# Reading an Exposed Aromatic: A Nanobody on Holo-[Acyl-Carrier-Protein] Synthase

The most distinctive residue of this site is a phenylalanine on a surface loop, next to a tryptophan. An exposed aromatic ring offers a binder a broad greasy face, and much of this interface gathers around it.

The target is bacterial holo-[acyl-carrier-protein] synthase, the enzyme that attaches the phosphopantetheine arm to acyl carrier protein. The binder is a nanobody, a single antibody domain that reaches its target mainly through three loops, CDR1, CDR2 and CDR3. Structures and outcomes alike were computed, not measured: each verdict on binding came from a predicted interface. Whether any design truly binds is unknown.

Target sequence: MMKQLGVDIVAVARIRTLGERYGERFLNRVYSASELSTCDRPDRWQCLAGRWAAKEAVIKLLPSRDLPTLREVEIAPGPEGAPIAVIRGTPWFNCSLSISHERDYAVAVAMVIQGEYGSMYESGDS

Starting nanobody: QVQLQESGGGLVQAGGSLRLSCAASGNRFSLYVMGWYRQAPGKEREFVAAIIGETRTYYADSVKGRFTISRDNAKNTVYLQMNSLKPEDTAVYYCASAPPIYWGQGTQVTVSS

Predicted complex (target, then binder):
Amino acid sequence: MMKQLGVDIVAVARIRTLGERYGERFLNRVYSASELSTCDRPDRWQCLAGRWAAKEAVIKLLPSRDLPTLREVEIAPGPEGAPIAVIRGTPWFNCSLSISHERDYAVAVAMVIQGEYGSMYESGDS
Amino acid sequence: QVQLQESGGGLVQAGGSLRLSCAASGNRFSLYVMGWYRQAPGKEREFVAAIIGETRTYYADSVKGRFTISRDNAKNTVYLQMNSLKPEDTAVYYCASAPPIYWGQGTQVTVSS
């Protein structure tokens, strides 16, 4: 059974410490170039911690077989800044995602939204 | 609620090109993620392409370099330019919008060898 709600919280200092200690190797292992570019701003570590939390929250919604890595879950900025989960290059249209952060912590919530027909991961047989 | 109407499908020889259009009704078109899926007989519907915002695009590996998705927010329309078509591209092509996901009725594309 697929879960319908996922949540994750991430300490910003954890992400900053890993980024400062391991640099590009850590960052490229977890984030796409697009995500790194999106977070190239004064609150970079909060932005990156938020995306880490979002990746984790999204993964919690998925069946336990063939789980994507954090790198394979891209958090794209959608219309009006709403984050969109993209899994292995495919946007997950039925996943609603919200990210919030403070100086010390980031949190993300992911929720499966039932549409009229078919999600990418819940499409029925033909 | 949004309503989607595809057009531009048809019969084309391998190596040819087609351009699909998807007209969307409803308000706030610019707030939707738009995409294309396809379904061949006896197969599951599969992702083809999506566009988030004006320039952020995603493609299935099987169509990268051959297909281009774009949108015209003034016309509430999304397009799929399909070049270098192959017989395996034969399918009903569906326009999709999200969130939540809504489907068009589909348009048949047939690529003959």

Residues are numbered sequentially along each chain, not by an antibody scheme.

The ring is the target's Phe93. In the starting model, binder residues Val33, Ala50, Ala98 and Ile101 all lay against it. Phe47, from the framework, covered Thr90 and Pro91 beside it. CDR2 spanned the neighboring strands: Ile52 rested on Gly78 and Ile84, Arg56 hydrogen-bonded to Ser34 and lay along Pro77, and Tyr58 hydrogen-bonded to Glu74 while covering Val86 and Pro91. At the edge, CDR1's Leu31 met Pro79 and Glu80.

In each round, edits were made to the template, the best design so far.

## 1. Gly35 to Asp, Ser97 to Arg, Tyr102 to His

Gly35 in CDR1 and Ser97 in CDR3 each grazed the target's Phe93, while Tyr102 in CDR3 had no steady contact. The edits brought in an acid, a long basic chain and a smaller, more polar ring.

The three edits vs. the template, predicted binding: a large advantage to the template, which was kept.

The variant had no dependable predicted placement, so its contacts cannot be described. A plausible reason is that charge was brought close to a greasy ring, though the three edits cannot be separated.

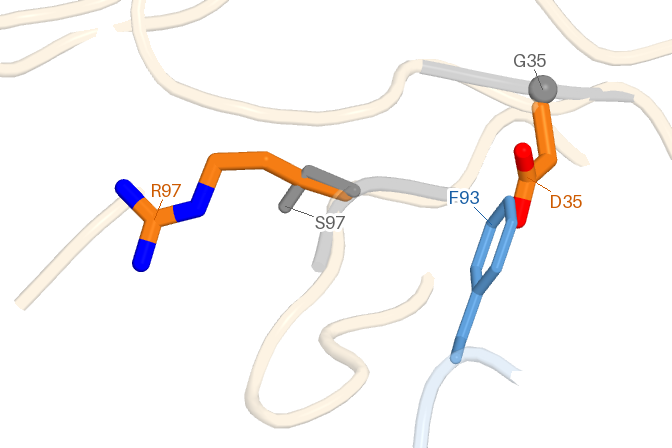
Gly35 to Asp and Ser97 to Arg near the target's Phe93, with old side chains gray, new ones orange and the target blue, the variant laid onto the earlier design's pose. Here and below, any dashes link polar atoms that lie close in one sampled model; the text follows the consensus of the predictions, so the two can differ.

## 2. Ile52 to Val, Ile101 to Thr

Ile52 in CDR2 sat on the target's Gly78 and Ile84. Ile101 in CDR3 lay against Phe93 and Asn94. Valine is slightly smaller than isoleucine, and threonine swaps part of the greasy surface for a hydroxyl.

The double variant, set against the template, was predicted to be a weaker binder of the target, and the template stayed.

The new contacts could not be modelled reliably. Threonine's polarity beside Phe93 may have cost something, but the pair was never split.

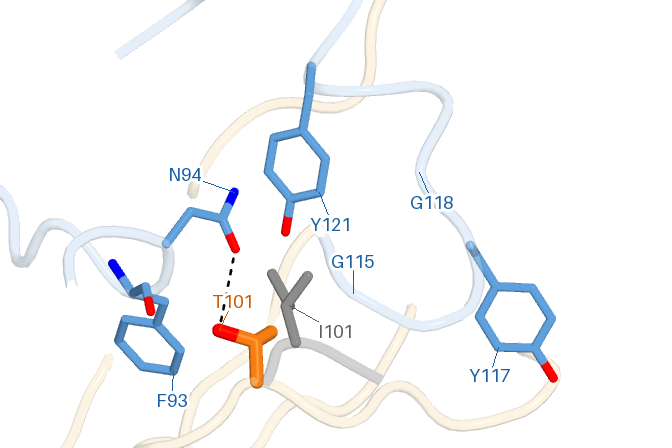
Ile101 to Thr, with the target's Phe93, Asn94 and Tyr117 among the residues drawn.

## 3. Tyr32 to Phe, Ile52 to Arg, Tyr58 to Arg

Tyr32 in CDR1 grazed the target's Pro79. Ile52 covered Gly78 and Ile84, and Tyr58 in CDR2 combined its hydrogen bond to Glu74 with contact to Val86 and Pro91. The first edit removed only a hydroxyl; the other two put positive charges into CDR2.

With these edits introduced, the predicted verdict for binding was a large impairment. The template did not change.

No trustworthy pose emerged for the variant. Arginine could in principle pair with acidic Glu74, but a charge at position 52 would face greasy Ile84, which may have outweighed any gain.

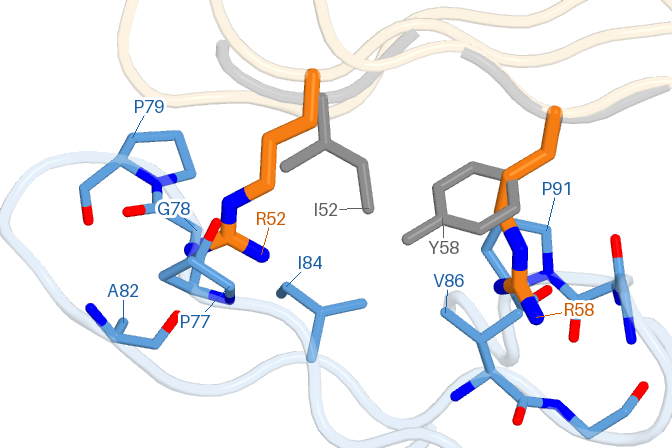
Tyr58 to Arg and Ile52 to Arg near the target's Ile84, Val86 and Pro91, the variant laid onto the earlier design's pose.

## 4. Gly35 to Ala, Ala50 to Tyr, Pro99 to Glu

Ala50 in CDR2 was a small residue fitted against the target's Pro91 and Phe93. Gly35 and Pro99, from CDR1 and CDR3, only brushed Phe93. The edits added a methyl group at 35, a large ring at 50 and a negative charge at 99.

For this trio, the model expected binding to fall far, and the template was retained.

The variant's placement was too uncertain to read contacts from. Tyrosine's bulk where alanine had fitted closely is one likely problem; the acid near Phe93 is another.

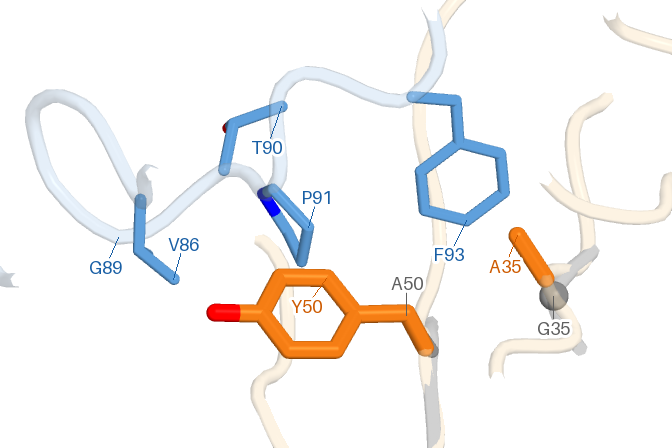
Ala50 to Tyr and Gly35 to Ala near the target's Pro91 and Phe93, the variant laid onto the earlier design's pose.

## 5. Tyr58 to Met

This single edit returned to Tyr58, which hydrogen-bonded to the target's Glu74 and lay over Val86 and Pro91. Methionine is greasy and fairly long, but it has neither a ring nor a hydroxyl.

Tyr58 to Met vs. the template, predicted binding: a large advantage to the template, which was carried on.

The model gave no firm placement for Met58. The likely reason is that methionine could offer Val86 and Pro91 a greasy surface but could not replace tyrosine's hydrogen bond to Glu74.

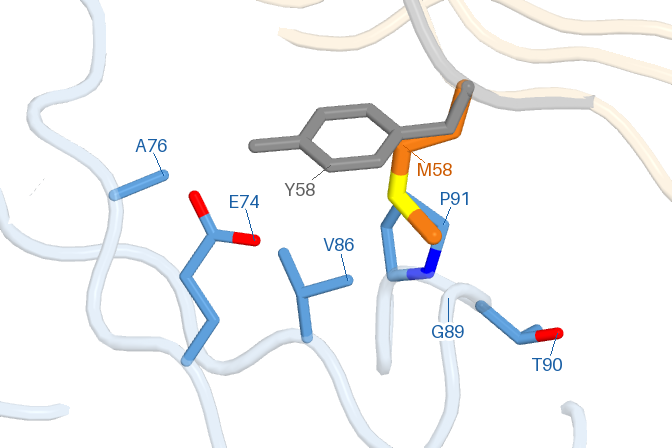
Tyr58 to Met near the target's Glu74, Val86 and Pro91, the variant laid onto the earlier design's pose.

## 6. Ser30 to Val, Ile52 to Met

Ser30 in CDR1 touched the target's Pro79 only lightly, while Ile52 was seated on Gly78 and Ile84. Valine made position 30 greasier; methionine kept position 52 greasy but exchanged a branched side chain for a straight one.

The double variant, set against the template, was predicted to be a much weaker binder of the target. The template stood.

No contacts could be assigned with confidence, so the drop has no clear structural explanation. Greasy character at both positions was evidently not enough for the model.

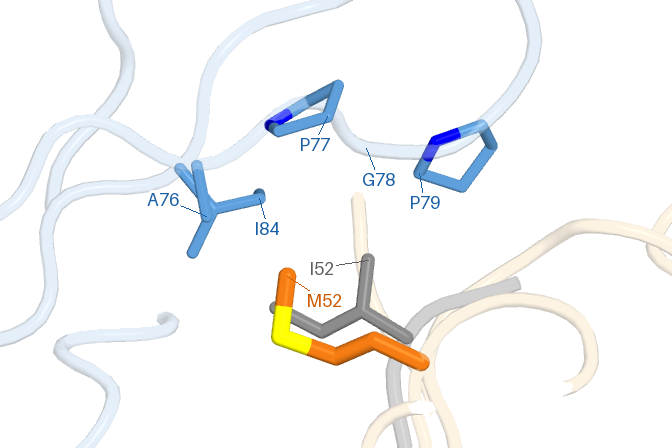
Ile52 to Met, with the target's Gly78, Pro79 and Ile84 among the residues drawn.

## 7. Phe29 to Arg, Ala98 to Pro

Phe29 in CDR1 made no steady contact with the target. Ala98 in CDR3 rested on Phe93. One edit exchanged a greasy ring for a positive charge, and the other replaced a small residue with a rigid one.

With the pair introduced, the predicted verdict for binding was improvement, and the variant became the template.

Arg29 now lay along the target's Glu80 and formed a salt bridge with it. Pro98 kept the contact with Phe93, while Ala50 lost its contact with Pro91. The new pairing of opposite charges is a reasonable explanation, but the edits came together and neither can claim the gain.

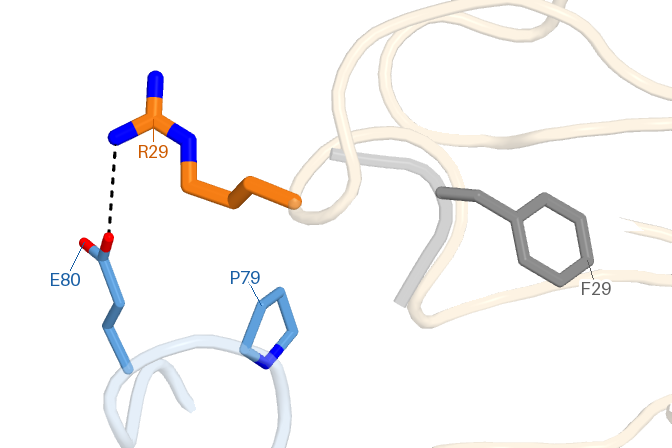
Phe29 to Arg beside the target's Pro79 and Glu80, the old binder laid onto the new pose.

## 8. Tyr58 to Val

In the new template, Tyr58 still hydrogen-bonded to the target's Glu74 and lay against Glu74, Val86 and Pro91. Valine is much smaller and entirely nonpolar.

For Tyr58 to Val, the model expected binding to fall far. The template was unchanged.

Val58 could not be placed with any assurance. Valine cannot form tyrosine's side-chain hydrogen bond and has less surface to cover Val86 and Pro91, which probably accounts for the loss.

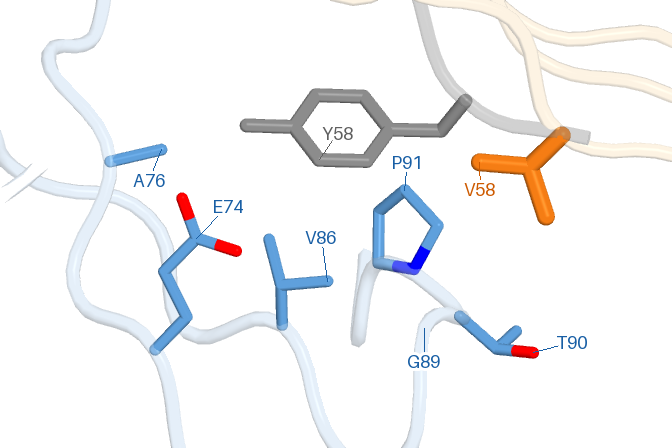
Tyr58 to Val, with the target's Glu74, Val86 and Pro91 among the residues drawn.

## 9. Ile101 to Met

Ile101 in CDR3 lay against the target's Phe93 in this template. Methionine is also greasy, but its side chain is longer and unbranched.

Ile101 to Met vs. the template, predicted binding: an advantage to the variant, which became the new template.

Met101 contacted Phe93 as well, while the binder as a whole settled into a somewhat different pose. Methionine's extra length may have suited the broad ring, though the contacts at this position looked much the same before and after.

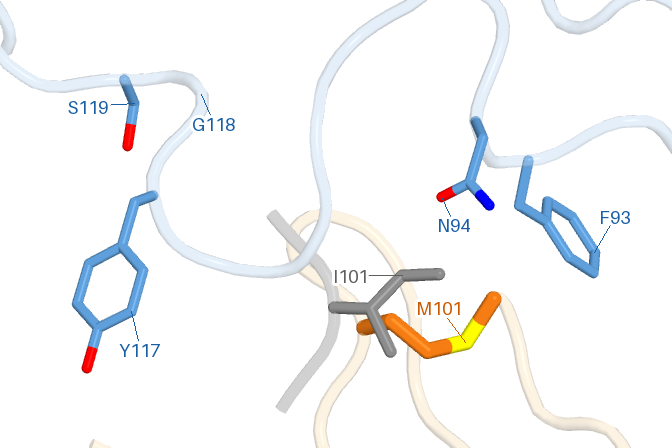
Ile101 to Met, with the target's Phe93, Asn94 and Tyr117 among the residues drawn.

## 10. Tyr59 to Phe

Tyr59 follows the important Tyr58 in CDR2, but it only skimmed the target's Gly89. The edit removed its hydroxyl and kept the ring.

The Tyr59 to Phe variant, set against the template, was predicted to be an equivalent binder of the target. It was not carried forward.

Phe59 skimmed Gly89 just as tyrosine had. With so little contact at stake, the hydroxyl probably contributed little to the interface.

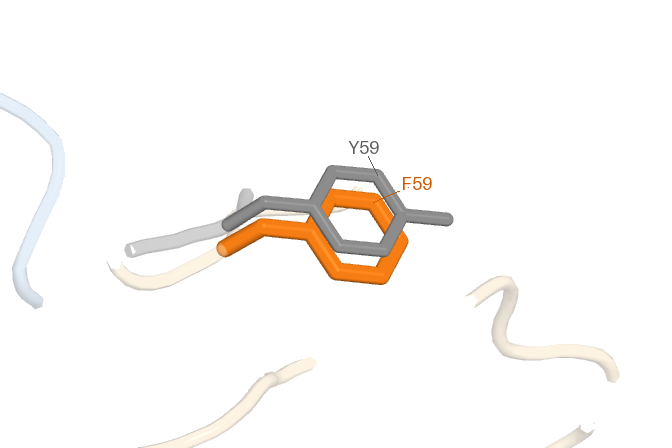
Tyr59 to Phe, with no target residue close enough to be drawn.

## 11. Tyr32 to Leu

By this stage Tyr32 in CDR1 had moved beyond its early glancing contact and lay on the target's Gly78 and Pro79. Leucine is greasy too, but smaller and without a ring or hydroxyl.

With Tyr32 to Leu introduced, the predicted verdict for binding was a large impairment, so the template remained.

Leu32 still covered Gly78 and Pro79, and Val33 gained contact with Pro79. The pose shifted, however, and Tyr58 no longer lay against Glu74. These modest changes do not explain so large a drop.

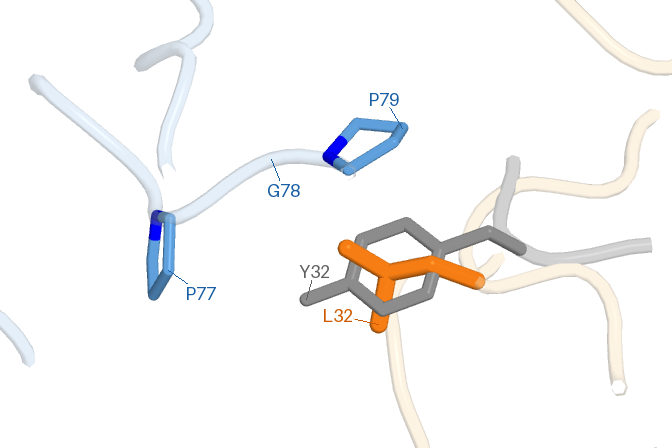
Tyr32 to Leu near the target's Pro77, Gly78 and Pro79.

## 12. Tyr32 to Asp, Pro98 to Arg, Pro99 to Leu

Tyr32 lay on the target's Gly78 and Pro79, Pro98 on Phe93, and Pro99 lightly touched Pro79. The edits put an acid in CDR1 and, in CDR3, replaced two rigid prolines with a long basic chain and a greasy one.

For this trio, the model expected binding to rise, and the variant became the template.

Asp32 kept only Pro79. Arg98 stayed on Phe93 and its side chain hydrogen-bonded to the backbone of Cys95, while Leu99 now reached Asn94, Ser96 and Ile113. Val33 regained Ile84, Ala50 regained Pro91, and Tyr37 met Phe93; Arg56 lost a hydrogen bond to Thr38. The wider CDR3 contact probably helped, but the three edits were not tested apart.

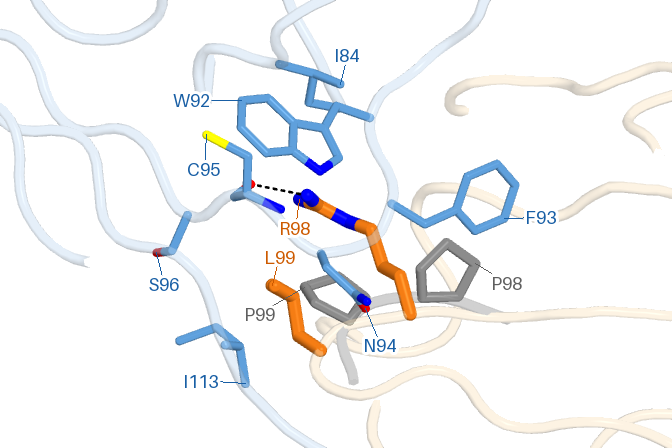
Pro99 to Leu and Pro98 to Arg near the target's Phe93, Cys95, Ser96 and Ile113, the old binder laid onto the new pose.

## 13. Ile52 to Leu

Ile52 rested on the target's Ile84. Leucine has the same number of carbons and is just as nonpolar; only the branching differs.

Ile52 to Leu vs. the template, predicted binding: an advantage to the template, which was kept.

Leu52 still touched Ile84. Val33 gained Pro79, and Arg98's side chain gained a hydrogen bond to the backbone of Phe93, but CDR3 lost Pro100's contact with Ile113 and the hydrogen bond from Met101's backbone to Asn94. Side-chain shape may matter here, since size and greasiness barely changed.

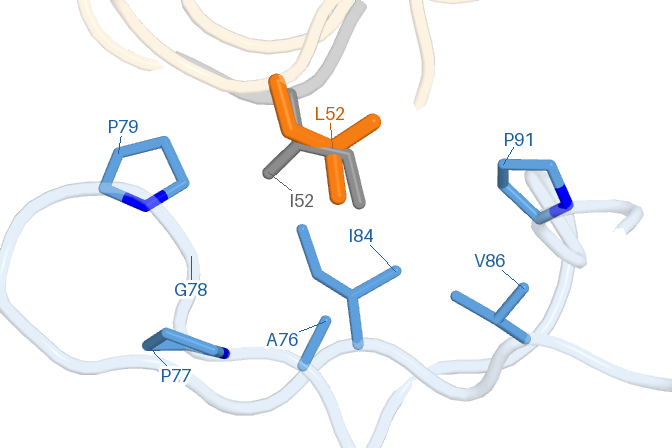
Ile52 to Leu, with the target's Gly78, Pro79 and Ile84 among the residues drawn.

## 14. Met101 to Ile

Met101 had become a hub of CDR3. It lay against the target's Phe93, Asn94 and Glu116, and its backbone hydrogen-bonded to Asn94 and to the backbone of Tyr117. The edit restored the shorter, branched isoleucine.

The Met101 to Ile variant, set against the template, was predicted to be a much weaker binder of the target. The template held its place.

Ile101 kept Phe93 and Asn94 but lost Glu116 and both backbone hydrogen bonds. Nearby, Pro100 left Ile113, and Trp103 lost its hydrogen bonds to Glu116 and Tyr117. Isoleucine's shorter reach may have contributed to this loosening.

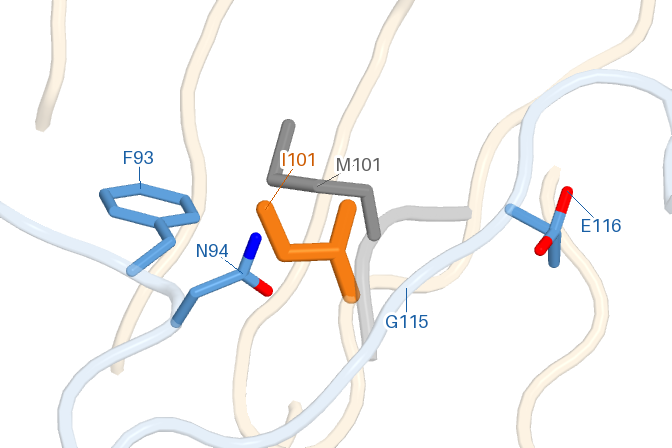
Met101 to Ile near the target's Phe93, Asn94, Gly115 and Glu116.

## 15. Ser97 to Phe

Ser97 in CDR3 sat at the edge of the target's Phe93 and made only slight contact. Phenylalanine offered a second ring that might, on paper, have stacked against the first.

With Ser97 to Phe introduced, the predicted verdict for binding was a large impairment. The template was retained.

Phe97 touched Phe93 no more than serine had. Meanwhile Pro100 lost Ile113, and Met101 lost its backbone hydrogen bonds to Asn94 and Tyr117. The added bulk probably disturbed the loop without gaining any surface on the target.

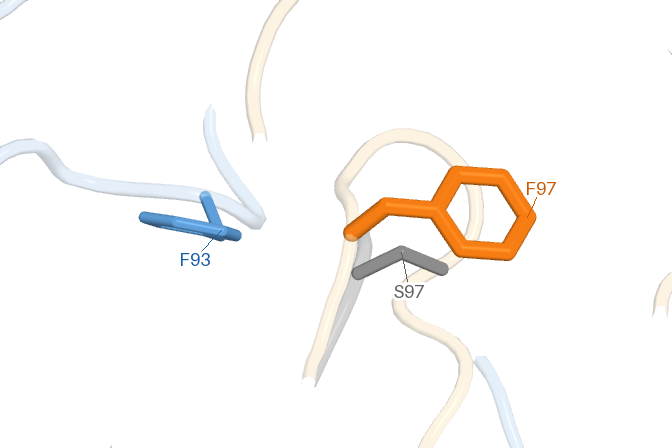
Ser97 to Phe beside the target's Phe93.

## 16. Ser97 to Leu

The same serine, with the same slight contact to the target's Phe93, was now exchanged for leucine, which is greasy but smaller than phenylalanine.

For Ser97 to Leu, the model expected binding to fall far, and the template was unchanged.

Leu97 also made only marginal contact with Phe93. Pro100 lost Ile113, and Trp103 lost its hydrogen bond to Glu116. Again, the likely cost was bulk at a position that had little to gain from it.

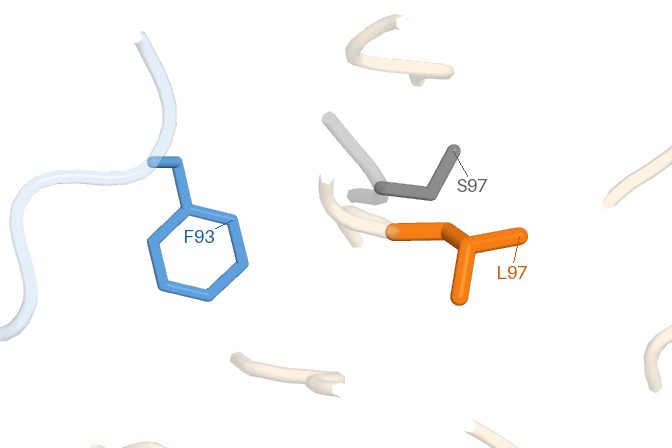
Ser97 to Leu beside the target's Phe93.

## 17. Arg56 to Lys, Met101 to Leu

Arg56 in CDR2 hydrogen-bonded to the target's Ser34 and lay along Pro77. Met101 held Phe93, Asn94 and Glu116, with its backbone bonded to Asn94 and Tyr117. Lysine kept the positive charge at 56, and leucine kept a greasy side chain at 101.

The two edits vs. the template, predicted binding: a large advantage to the template, which was kept.

Lys56 only skimmed Ser34 and Glu74. Leu101 stayed on Phe93 and added Ile113 and Gly115, but lost Asn94, Glu116 and the backbone hydrogen bonds. The pose shifted, and Leu99 left Asn94, Ser96 and Ile113 for Pro79 and Ala82. Losing arginine's hydrogen bond may have hurt, but the pair cannot be untangled.

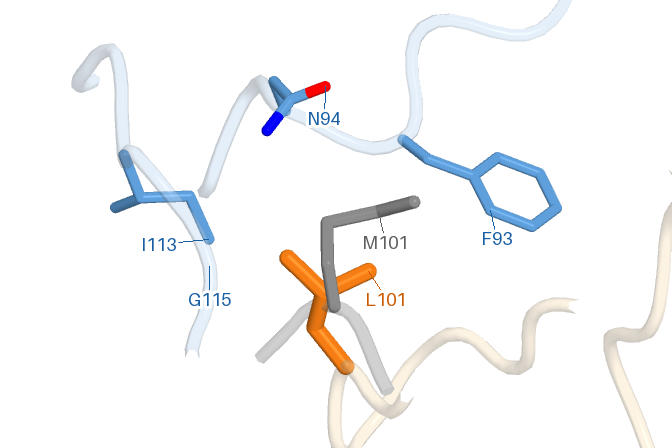
Met101 to Leu near the target's Phe93, Asn94, Ile113 and Gly115, the old binder laid onto the new pose.

## The final design

The best design overall was the template set in round 12. It carries Arg29, Asp32, Arg98, Leu99 and Met101, and its predicted advantage over the starting nanobody is large.

Final nanobody: QVQLQESGGGLVQAGGSLRLSCAASGNRRSLDVMGWYRQAPGKEREFVAAIIGETRTYYADSVKGRFTISRDNAKNTVYLQMNSLKPEDTAVYYCASRLPMYWGQGTQVTVSS

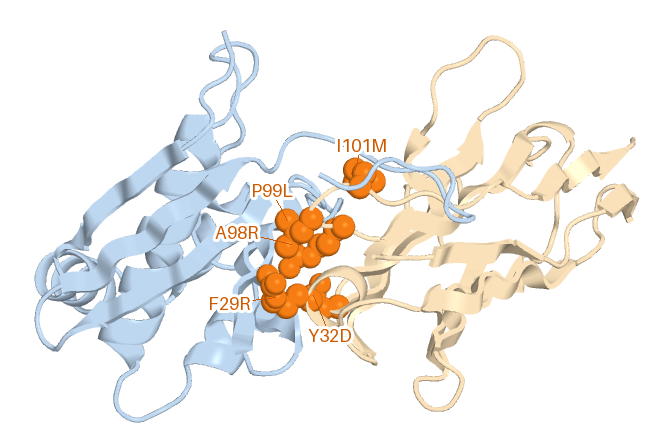
The whole final complex, with the target pale blue, the binder pale orange and the side chains that differ from the start shown as orange spheres.

## What this target wants from a binder

The predictions favor a binder that surrounds Phe93 with fitted, mostly greasy contacts and ties its edges down with polar ones.

Position 58 calls for tyrosine, which joins a hydrogen bond to Glu74 with cover for Val86 and Pro91. Methionine and valine each fell far behind on their own, and arginine did so in company. Position 52, over Ile84, favors isoleucine: leucine alone was worse, and the sets containing valine, methionine or arginine also lost. Position 101 favors methionine, which gained over isoleucine in one template and lost heavily when reversed in a later one.

Position 97 should stay small, since phenylalanine and leucine each cost a great deal. At position 56, arginine's contact with Ser34 and Pro77 looks worth keeping, though lysine was tried only alongside another edit. Arg29 opposite Glu80, and Arg98 with Leu99 along the stretch from Phe93 to Ser96, appeared in improved designs, but always with partners, so their separate worth is open. Position 32 remains puzzling: leucine alone was costly, yet aspartate arrived within a winning set. Position 59 seems tolerant, at least of losing its hydroxyl.

What to avoid, on these predictions, is bulk at position 97, loss of tyrosine at 58, and the assumption that one greasy side chain can stand in for another.